Engineer: How does an antibody grip a site that mixes exposed hydrophobic side chains, acidic groups and a loop rich in glycine and asparagine? The target is a bacterial DUF7689 domain-containing protein.

Target sequence: MESLVEVFGGLDYEPCGNNGLESGFEKIALYERDGRFEHAALQTSTGRWRSKMGEGPVIEHPSPESLADGMYGNPTILMRRRRG

Starting Fv: VH: DVQLQESGPSLVKPSQTLSLTCSVTGDSVSNTEWSWIRKFPGNRLEYMGYVFNEENKFYNPSLKSRISITRDTSKNQYYLDLNSVTTEDTATYYCANDNGEYWGQGTLVTVSA VL: DIVLTQSPATLSVTPGNSVSLSCRASQSVYLFLHWYQQKSHESPRLLIKARKKLASGIPSRFSGSGSGTDFTLSINSVETEDFGMYFCQQVILNNRTFGGGTKLEIK

In silico complex, binder last:
Amino acid sequence: MESLVEVFGGLDYEPCGNNGLESGFEKIALYERDGRFEHAALQTSTGRWRSKMGEGPVIEHPSPESLADGMYGNPTILMRRRRG
Amino acid sequence: DVQLQESGPSLVKPSQTLSLTCSVTGDSVSNTEWSWIRKFPGNRLEYMGYVFNEENKFYNPSLKSRISITRDTSKNQYYLDLNSVTTEDTATYYCANDNGEYWGQGTLVTVSA
Amino acid sequence: DIVLTQSPATLSVTPGNSVSLSCRASQSVYLFLHWYQQKSHESPRLLIKARKKLASGIPSRFSGSGSGTDFTLSINSVETEDFGMYFCQQVILNNRTFGGGTKLEIK
């Protein structure tokens, strides 16, 4: 998890406290299980979230929490950056 | 370009509700989360909470059900209500934006009989 | 909740010398730590965001380092305008707690 947070920090992502759609920002949610990174969800322009389900389809879901306690564990880290 | 300014009473009696307004210019209160922070005598800072919208808020558990933070997007303002105040609520109150880049000037509120 | 412990409580320095201020977290906050300066009768001023990113308008003599639980604010060649209070804040949790502060004063 730590090294992935560092990678996104190097891509101008900053800490973020809520999963709401903020004008001019793009957001990611990082999922962990037992302290290990499992998955990243990307916020779309509508405020919904997009996840790649392993080798399965990309799905769109209403919040990071809608996939919580599933195959990817829990969304514990939220980051944002300015678009463009 | 973003400016925040606190307004409200400087003196409140014990058991009353402390109500403060933060007026925001240069950004919209609907765009991001907005915070309240207070500084006690002796230079201790306490994070009080934030509002993003009605479903997305946070309140410091130490303030429990005494605190409410609300917004009015038409006036571009957000508000602090702190119920049942005591002299221990005497502090300088600040409004601030989401990442702490912009702060109001602070308003001293004294709770005294 | 996450407790931030700042040390020392007071740091005396002669202008021109360099100093380091410590902030230790009770649990990992990754890189999600901010540093603020507050002078008498002023609002807090953001110095460093996300452990090491200089805020707009902050002189390059300020720098931040660390990760996880152990963070440092460094001031290279302290100037007279740098005296005042310094606070760290964690932003990993919604309860975005502050440290108790370090007072930087003239020796």

Analyst: It has to cover the greasy surface while giving polar groups partners. All structures and effects here are computational predictions, judged at the interface, not measurements. Binder residues carry HC or LC, for heavy or light chain, numbered sequentially along each; unprefixed residues are the target's.

Engineer: HC E33, in CDR-H1, hydrogen-bonds to N18 in the target's loop. What does HC E33->I do?

Analyst: It is predicted to be harmful, and no reliable pose emerges. Isoleucine's side chain cannot hydrogen-bond, which probably matters beside an asparagine.

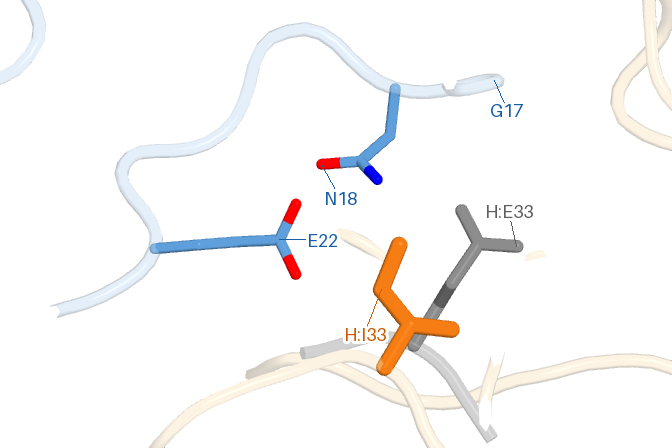
HC E33->I near G17, N18 and E22, with the old side chain gray, the new one orange and target residues blue. Throughout, dashed lines are the polar contacts of just the one model drawn; a bond that most other predictions lack is treated as absent in the text.

Engineer: HC Y50, in CDR-H2, hydrogen-bonds to the G17 backbone. And HC Y50->L?

Analyst: The calculation disfavors it and leaves the placement uncertain. Leucine presumably lacks the reach and hydroxyl for that bond.

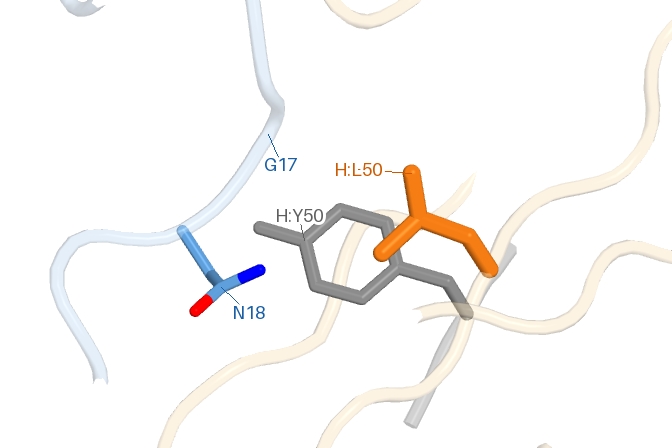
HC Y50->L near G17 and N18.

Engineer: What about HC E33->H, a polar replacement for the N18 partner?

Analyst: It is expected to hurt badly, with no dependable pose. Since both histidine and isoleucine fall short, glutamate's particular shape or charge may matter.

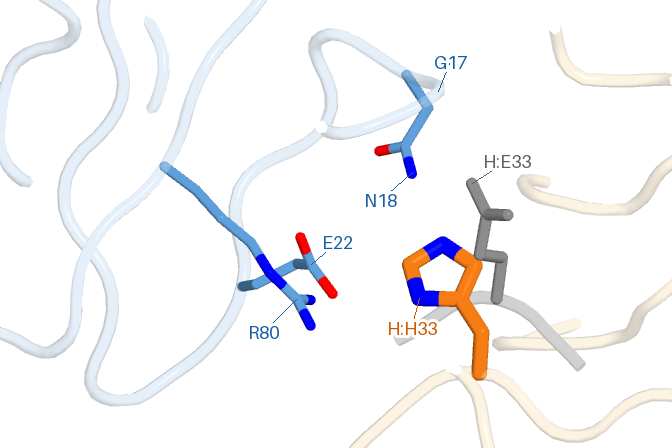
HC E33->H near G17, N18, E22 and R80.

Engineer: A candidate combines LC Y30->N, LC L31->T and LC R96->L. In CDR-L1, the tyrosine rests on M1, E2, V5 and I77, and the leucine on V5 and P15; the CDR-L3 arginine grazes G17.

Analyst: The modelled interface deteriorates sharply, and the pose is unresolved. Small polar residues may cover this hydrophobic patch poorly, though no single edit can be blamed.

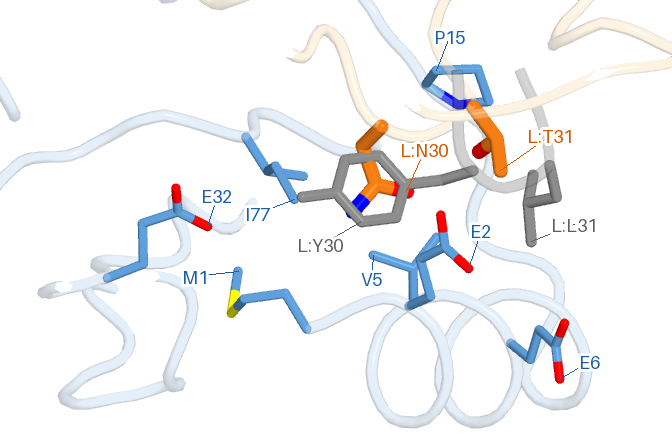
LC Y30->N and LC L31->T near M1, E2, V5, P15 and I77.

Engineer: LC K53, in CDR-L2, hydrogen-bonds to the backbone of G9 in a helix. How does LC K53->L fare?

Analyst: It is strongly disfavored, without a trustworthy pose. Leucine cannot donate that bond, and losing positive charge near an acidic surface may also count.

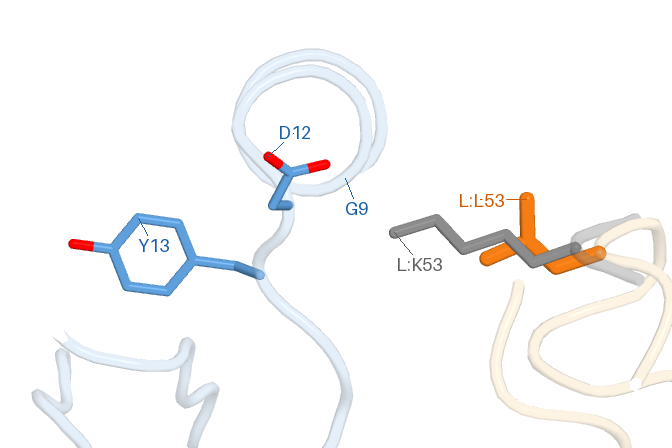
LC K53->L near G9, D12 and Y13.

Engineer: Take HC N31->D, HC N56->F and LC R96->W together. The originals only brush the target: HC N31 at L21, E22 and S23, HC N56 at N18, N19 and G20, and LC R96 at G17.

Analyst: The set is predicted to be very harmful and cannot be placed with confidence. Large rings might crowd the loop, or aspartate might repel E22, but such faint contacts settle nothing.

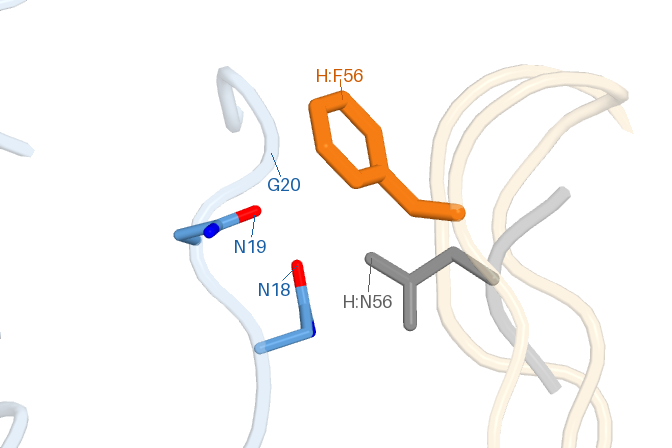
HC N56->F near N18, N19 and G20.

Engineer: LC H34 lightly touches P15. What happens with LC H34->D?

Analyst: This is expected to hurt, and the pose is uncertain. Burying a charge beside proline could be costly.

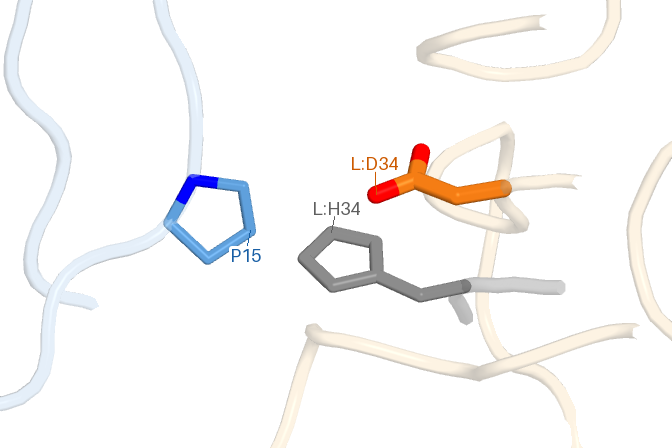
LC H34->D near P15.

Engineer: Consider HC F52->Y, HC N99->I and LC Y30->F. HC F52 lies against N18, G20 and E22, HC N99 skims E14 and R80, and LC Y30 covers M1, E2, V5 and I77.

Analyst: The calculation heavily disfavors them, giving no reliable arrangement. The aromatic swaps merely add or remove a hydroxyl, while isoleucine puts hydrocarbon near charges; their effects cannot be separated.

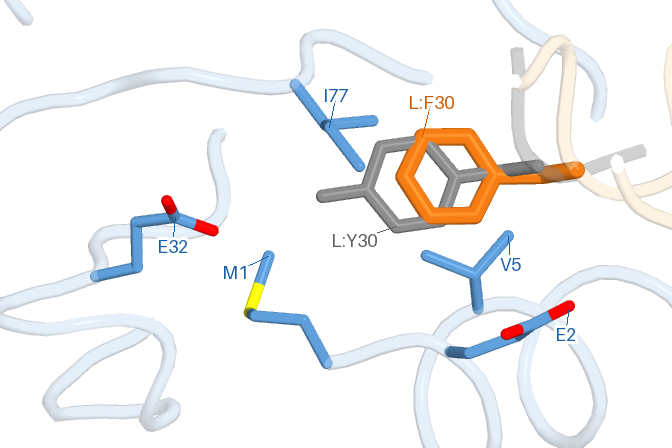
LC Y30->F near M1, E2, V5, E32 and I77.

Engineer: Now HC Y50->L joins LC F32->R and LC R96->S. HC Y50 bonds to G17, LC R96 grazes it, and LC F32 sits on V5, P15, I77 and M79.

Analyst: The modelled interface deteriorates greatly, with no settled pose. HC Y50->L is already disfavored alone, and arginine on that nonpolar patch plausibly adds to the cost.

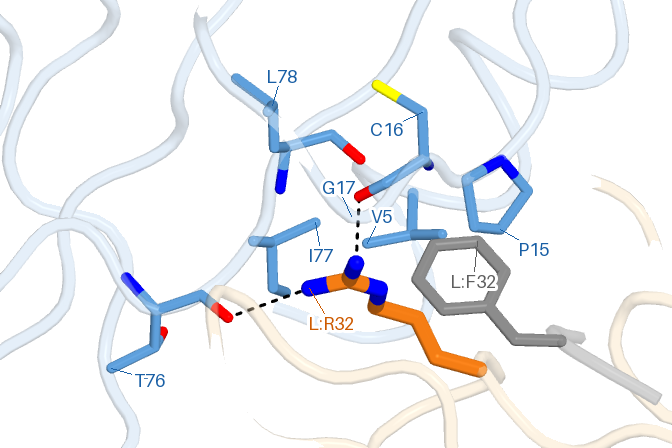
LC F32->R near V5, P15 and I77.

Engineer: LC N94, in CDR-L3, makes only glancing contact with G17. What of LC N94->T?

Analyst: It is predicted to be very harmful, leaving the pose in doubt. That faint contact doesn't explain so large an effect.

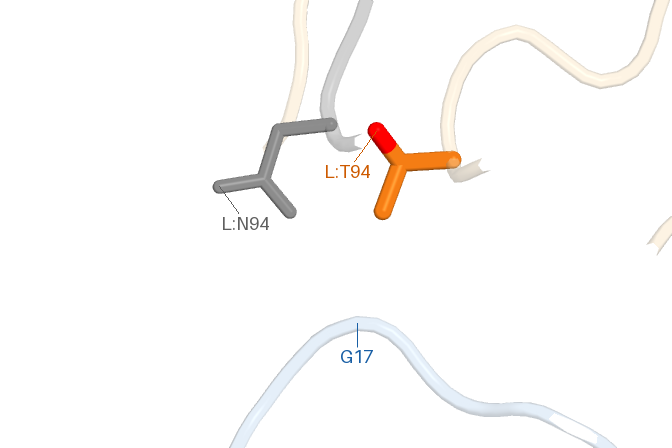
LC N94->T near G17.

Engineer: And LC N94->Y, at the same spot beside G17?

Analyst: The modelled interface improves. Tyrosine lies against G17 and hydrogen-bonds to E65, while LC L93 settles onto strand residues T76, I77 and L78, although the salt bridge from LC K49 to E14 is lost. A long, rigid ring with a hydroxyl probably spans a gap that asparagine and threonine cannot. This becomes the parent sequence.

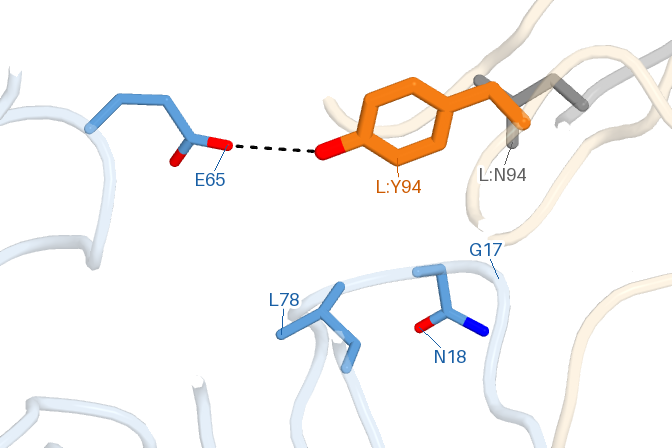
LC N94->Y near G17, N18, E65 and L78.

Engineer: LC L31 rests on V5 and P15. How about LC L31->F?

Analyst: It is predicted to be helpful and is carried forward. Phenylalanine keeps those contacts and reaches G9 and M79, likely filling the hydrophobic patch more completely. LC Y94 also gains packing on L78, and LC R96 on G17.

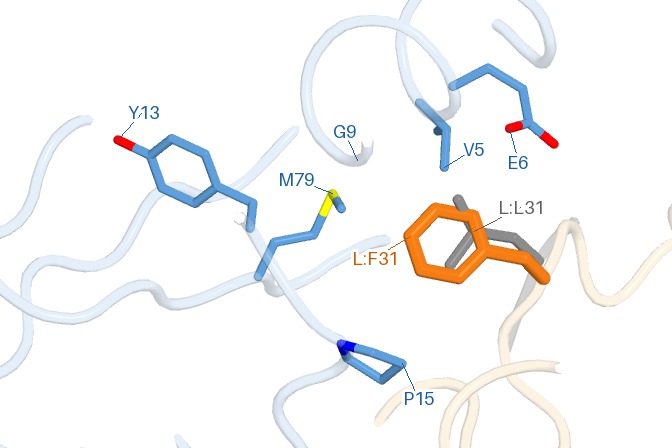
LC L31->F near V5, G9, P15 and M79.

Engineer: LC Y94 now contacts G17 and L78 and bonds to E65. What does LC Y94->K do?

Analyst: It is expected to hurt. Lysine could in principle pair with E65, but it only grazes G17. LC L93 leaves T76 and I77, and LC S28 loses a hydrogen bond to E2. A flexible chain seems a poor substitute for the ring.

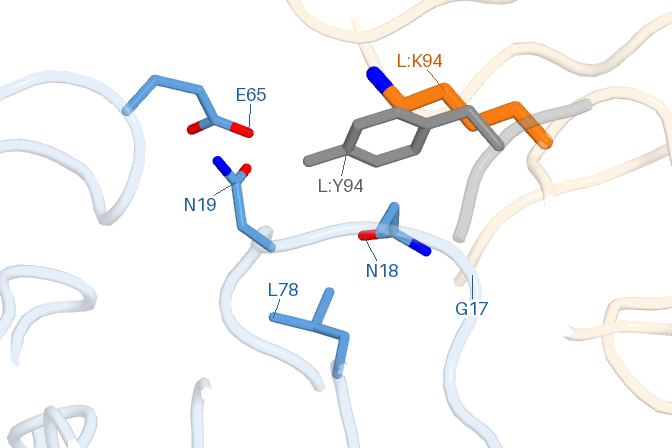
LC Y94->K near G17, E65 and L78.

Engineer: Suppose LC Y94->K comes with HC N31->T and HC F58->Y. LC Y94 has those same partners, HC N31 brushes E22, and HC F58 has no lasting contact.

Analyst: This candidate is also disfavored. The threonine skims L21 and E22, HC Y58 finds no steady partner, and LC L93 leaves the strand. The lysine again just grazes G17 and could account for the decline.

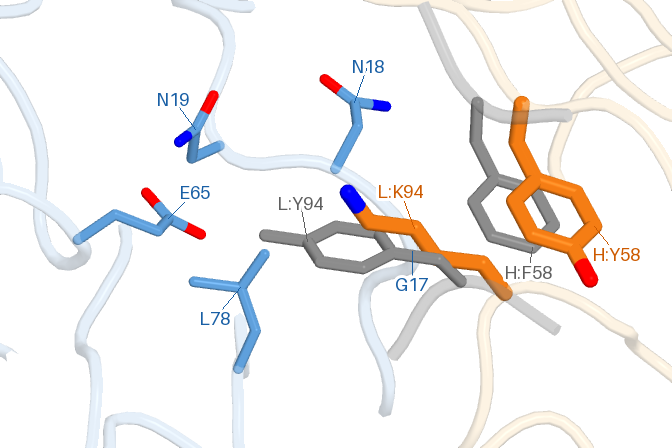
LC Y94->K and HC F58->Y, with G17, E65 and L78 drawn.

Engineer: What about HC N99->D, HC E101->G and LC L93->G? Neither CDR-H3 residue holds a steady contact in the parent sequence, while LC L93 lies on T76, I77 and L78.

Analyst: Together they are favored, and they form the new parent sequence. HC D99 makes a salt bridge with R80, despite nearby E14, and HC G101 stays out of contact. LC G93 only brushes C16, G17 and T76. HC E33 gains backbone bonds to G17 and N18, while LC R96 lets go of G17. The salt bridge and a resettled loop may outweigh the lost packing, but no edit is isolated.

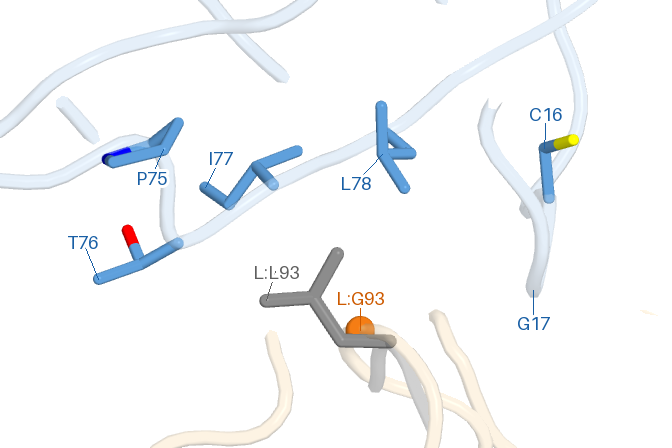
LC L93->G near C16, G17, T76, I77 and L78.

Engineer: LC F32 still covers V5, P15, I77 and M79. And LC F32->L?

Analyst: It is expected to hurt severely, with no credible pose. Hydrophobicity alone appears insufficient; the broad ring probably bridges helix, loop and strand as leucine cannot.

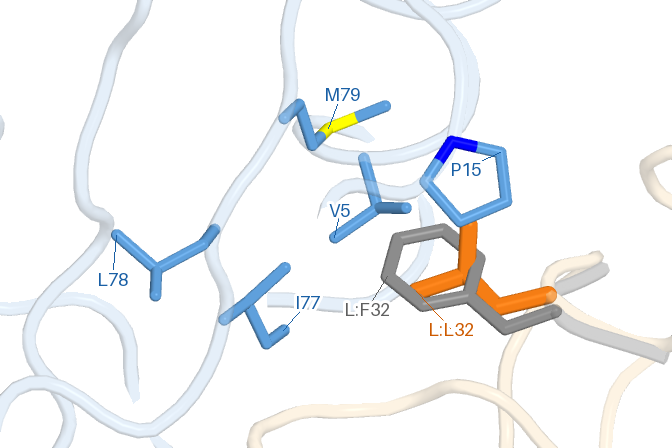
LC F32->L near V5, P15, I77 and M79.

Engineer: Take HC N31->T, HC K57->I and HC D98->N. HC N31 skims L21 and E22; the others have no stable contact in this parent sequence.

Analyst: The modelled interface deteriorates markedly. Threonine brushes E22 and the others remain unengaged. HC N56 gains a bond to N18, but HC E33 and HC Y50 lose contacts with G17, and HC E33 sits near the like-charged E22. The damage looks indirect, and its source is unclear.

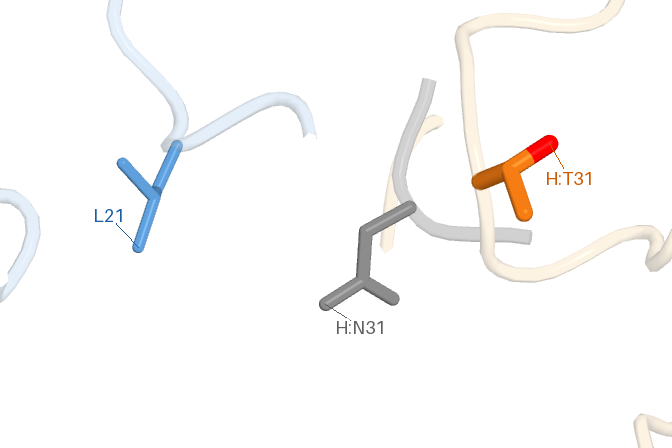
HC N31->T near L21.

Engineer: How do HC N31->T and HC D98->N fare with LC Y94->K? The heavy-chain residues start as before, while LC Y94 lies against G17, N18, N19, E65 and L78, bonding to N19 and E65.

Analyst: The combination is predicted to be very harmful. Lysine keeps only a glancing touch on G17, threonine brushes E22, and HC N98 has no steady partner. HC N56 engages N18, but HC E33 and HC Y50 again lose G17 contacts. Both chains probably hold the loop less well.

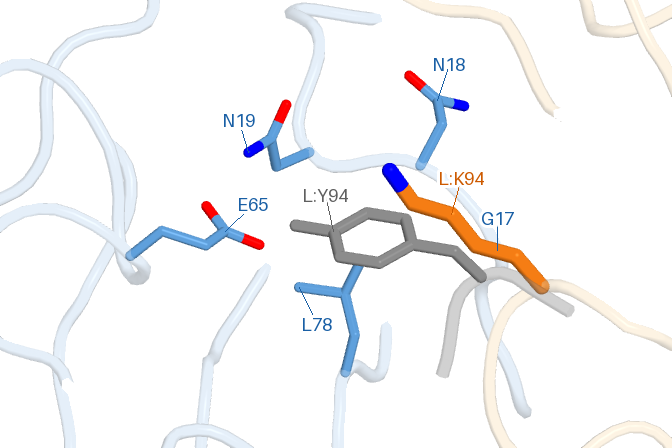
LC Y94->K near G17, N18, N19, E65 and L78.

Engineer: Which design comes out best overall?

Analyst: The one carrying LC L31->F, LC L93->G, LC N94->Y, HC N99->D and HC E101->G. It is strongly favored over the start, with a confidently predicted interface.

Final Fv: VH: DVQLQESGPSLVKPSQTLSLTCSVTGDSVSNTEWSWIRKFPGNRLEYMGYVFNEENKFYNPSLKSRISITRDTSKNQYYLDLNSVTTEDTATYYCANDDGGYWGQGTLVTVSA VL: DIVLTQSPATLSVTPGNSVSLSCRASQSVYFFLHWYQQKSHESPRLLIKARKKLASGIPSRFSGSGSGTDFTLSINSVETEDFGMYFCQQVIGYNRTFGGGTKLEIK

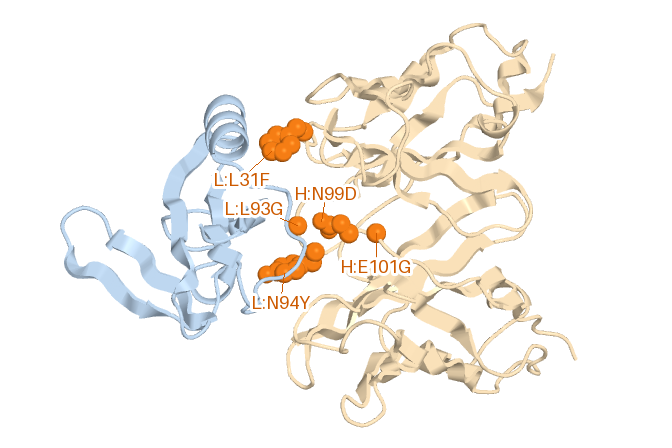
The whole final complex, with the target pale blue, the binder pale orange and side chains that differ from the start as orange spheres.

Engineer: So what does this target want?

Analyst: The predictions favor aromatic rings at LC 31 and LC 32 over V5, P15 and M79, alongside LC Y30 on V5 and I77. For the loop around G17 and N18, they favor hydrogen bonds from HC E33 and HC Y50, with LC Y94 also reaching E65 and HC F52 packing nearby. Around the edge, the best model pairs LC K49 with E14, LC R51 with E6 and HC D99 with R80, though that aspartate is favored only as part of a group. The calculations argue against shrinking the ring at LC 32, putting threonine or lysine at LC 94 or aspartate at LC 34, and trading the hydrogen-bonding side chains at HC 33, HC 50 or LC 53 for aliphatic ones.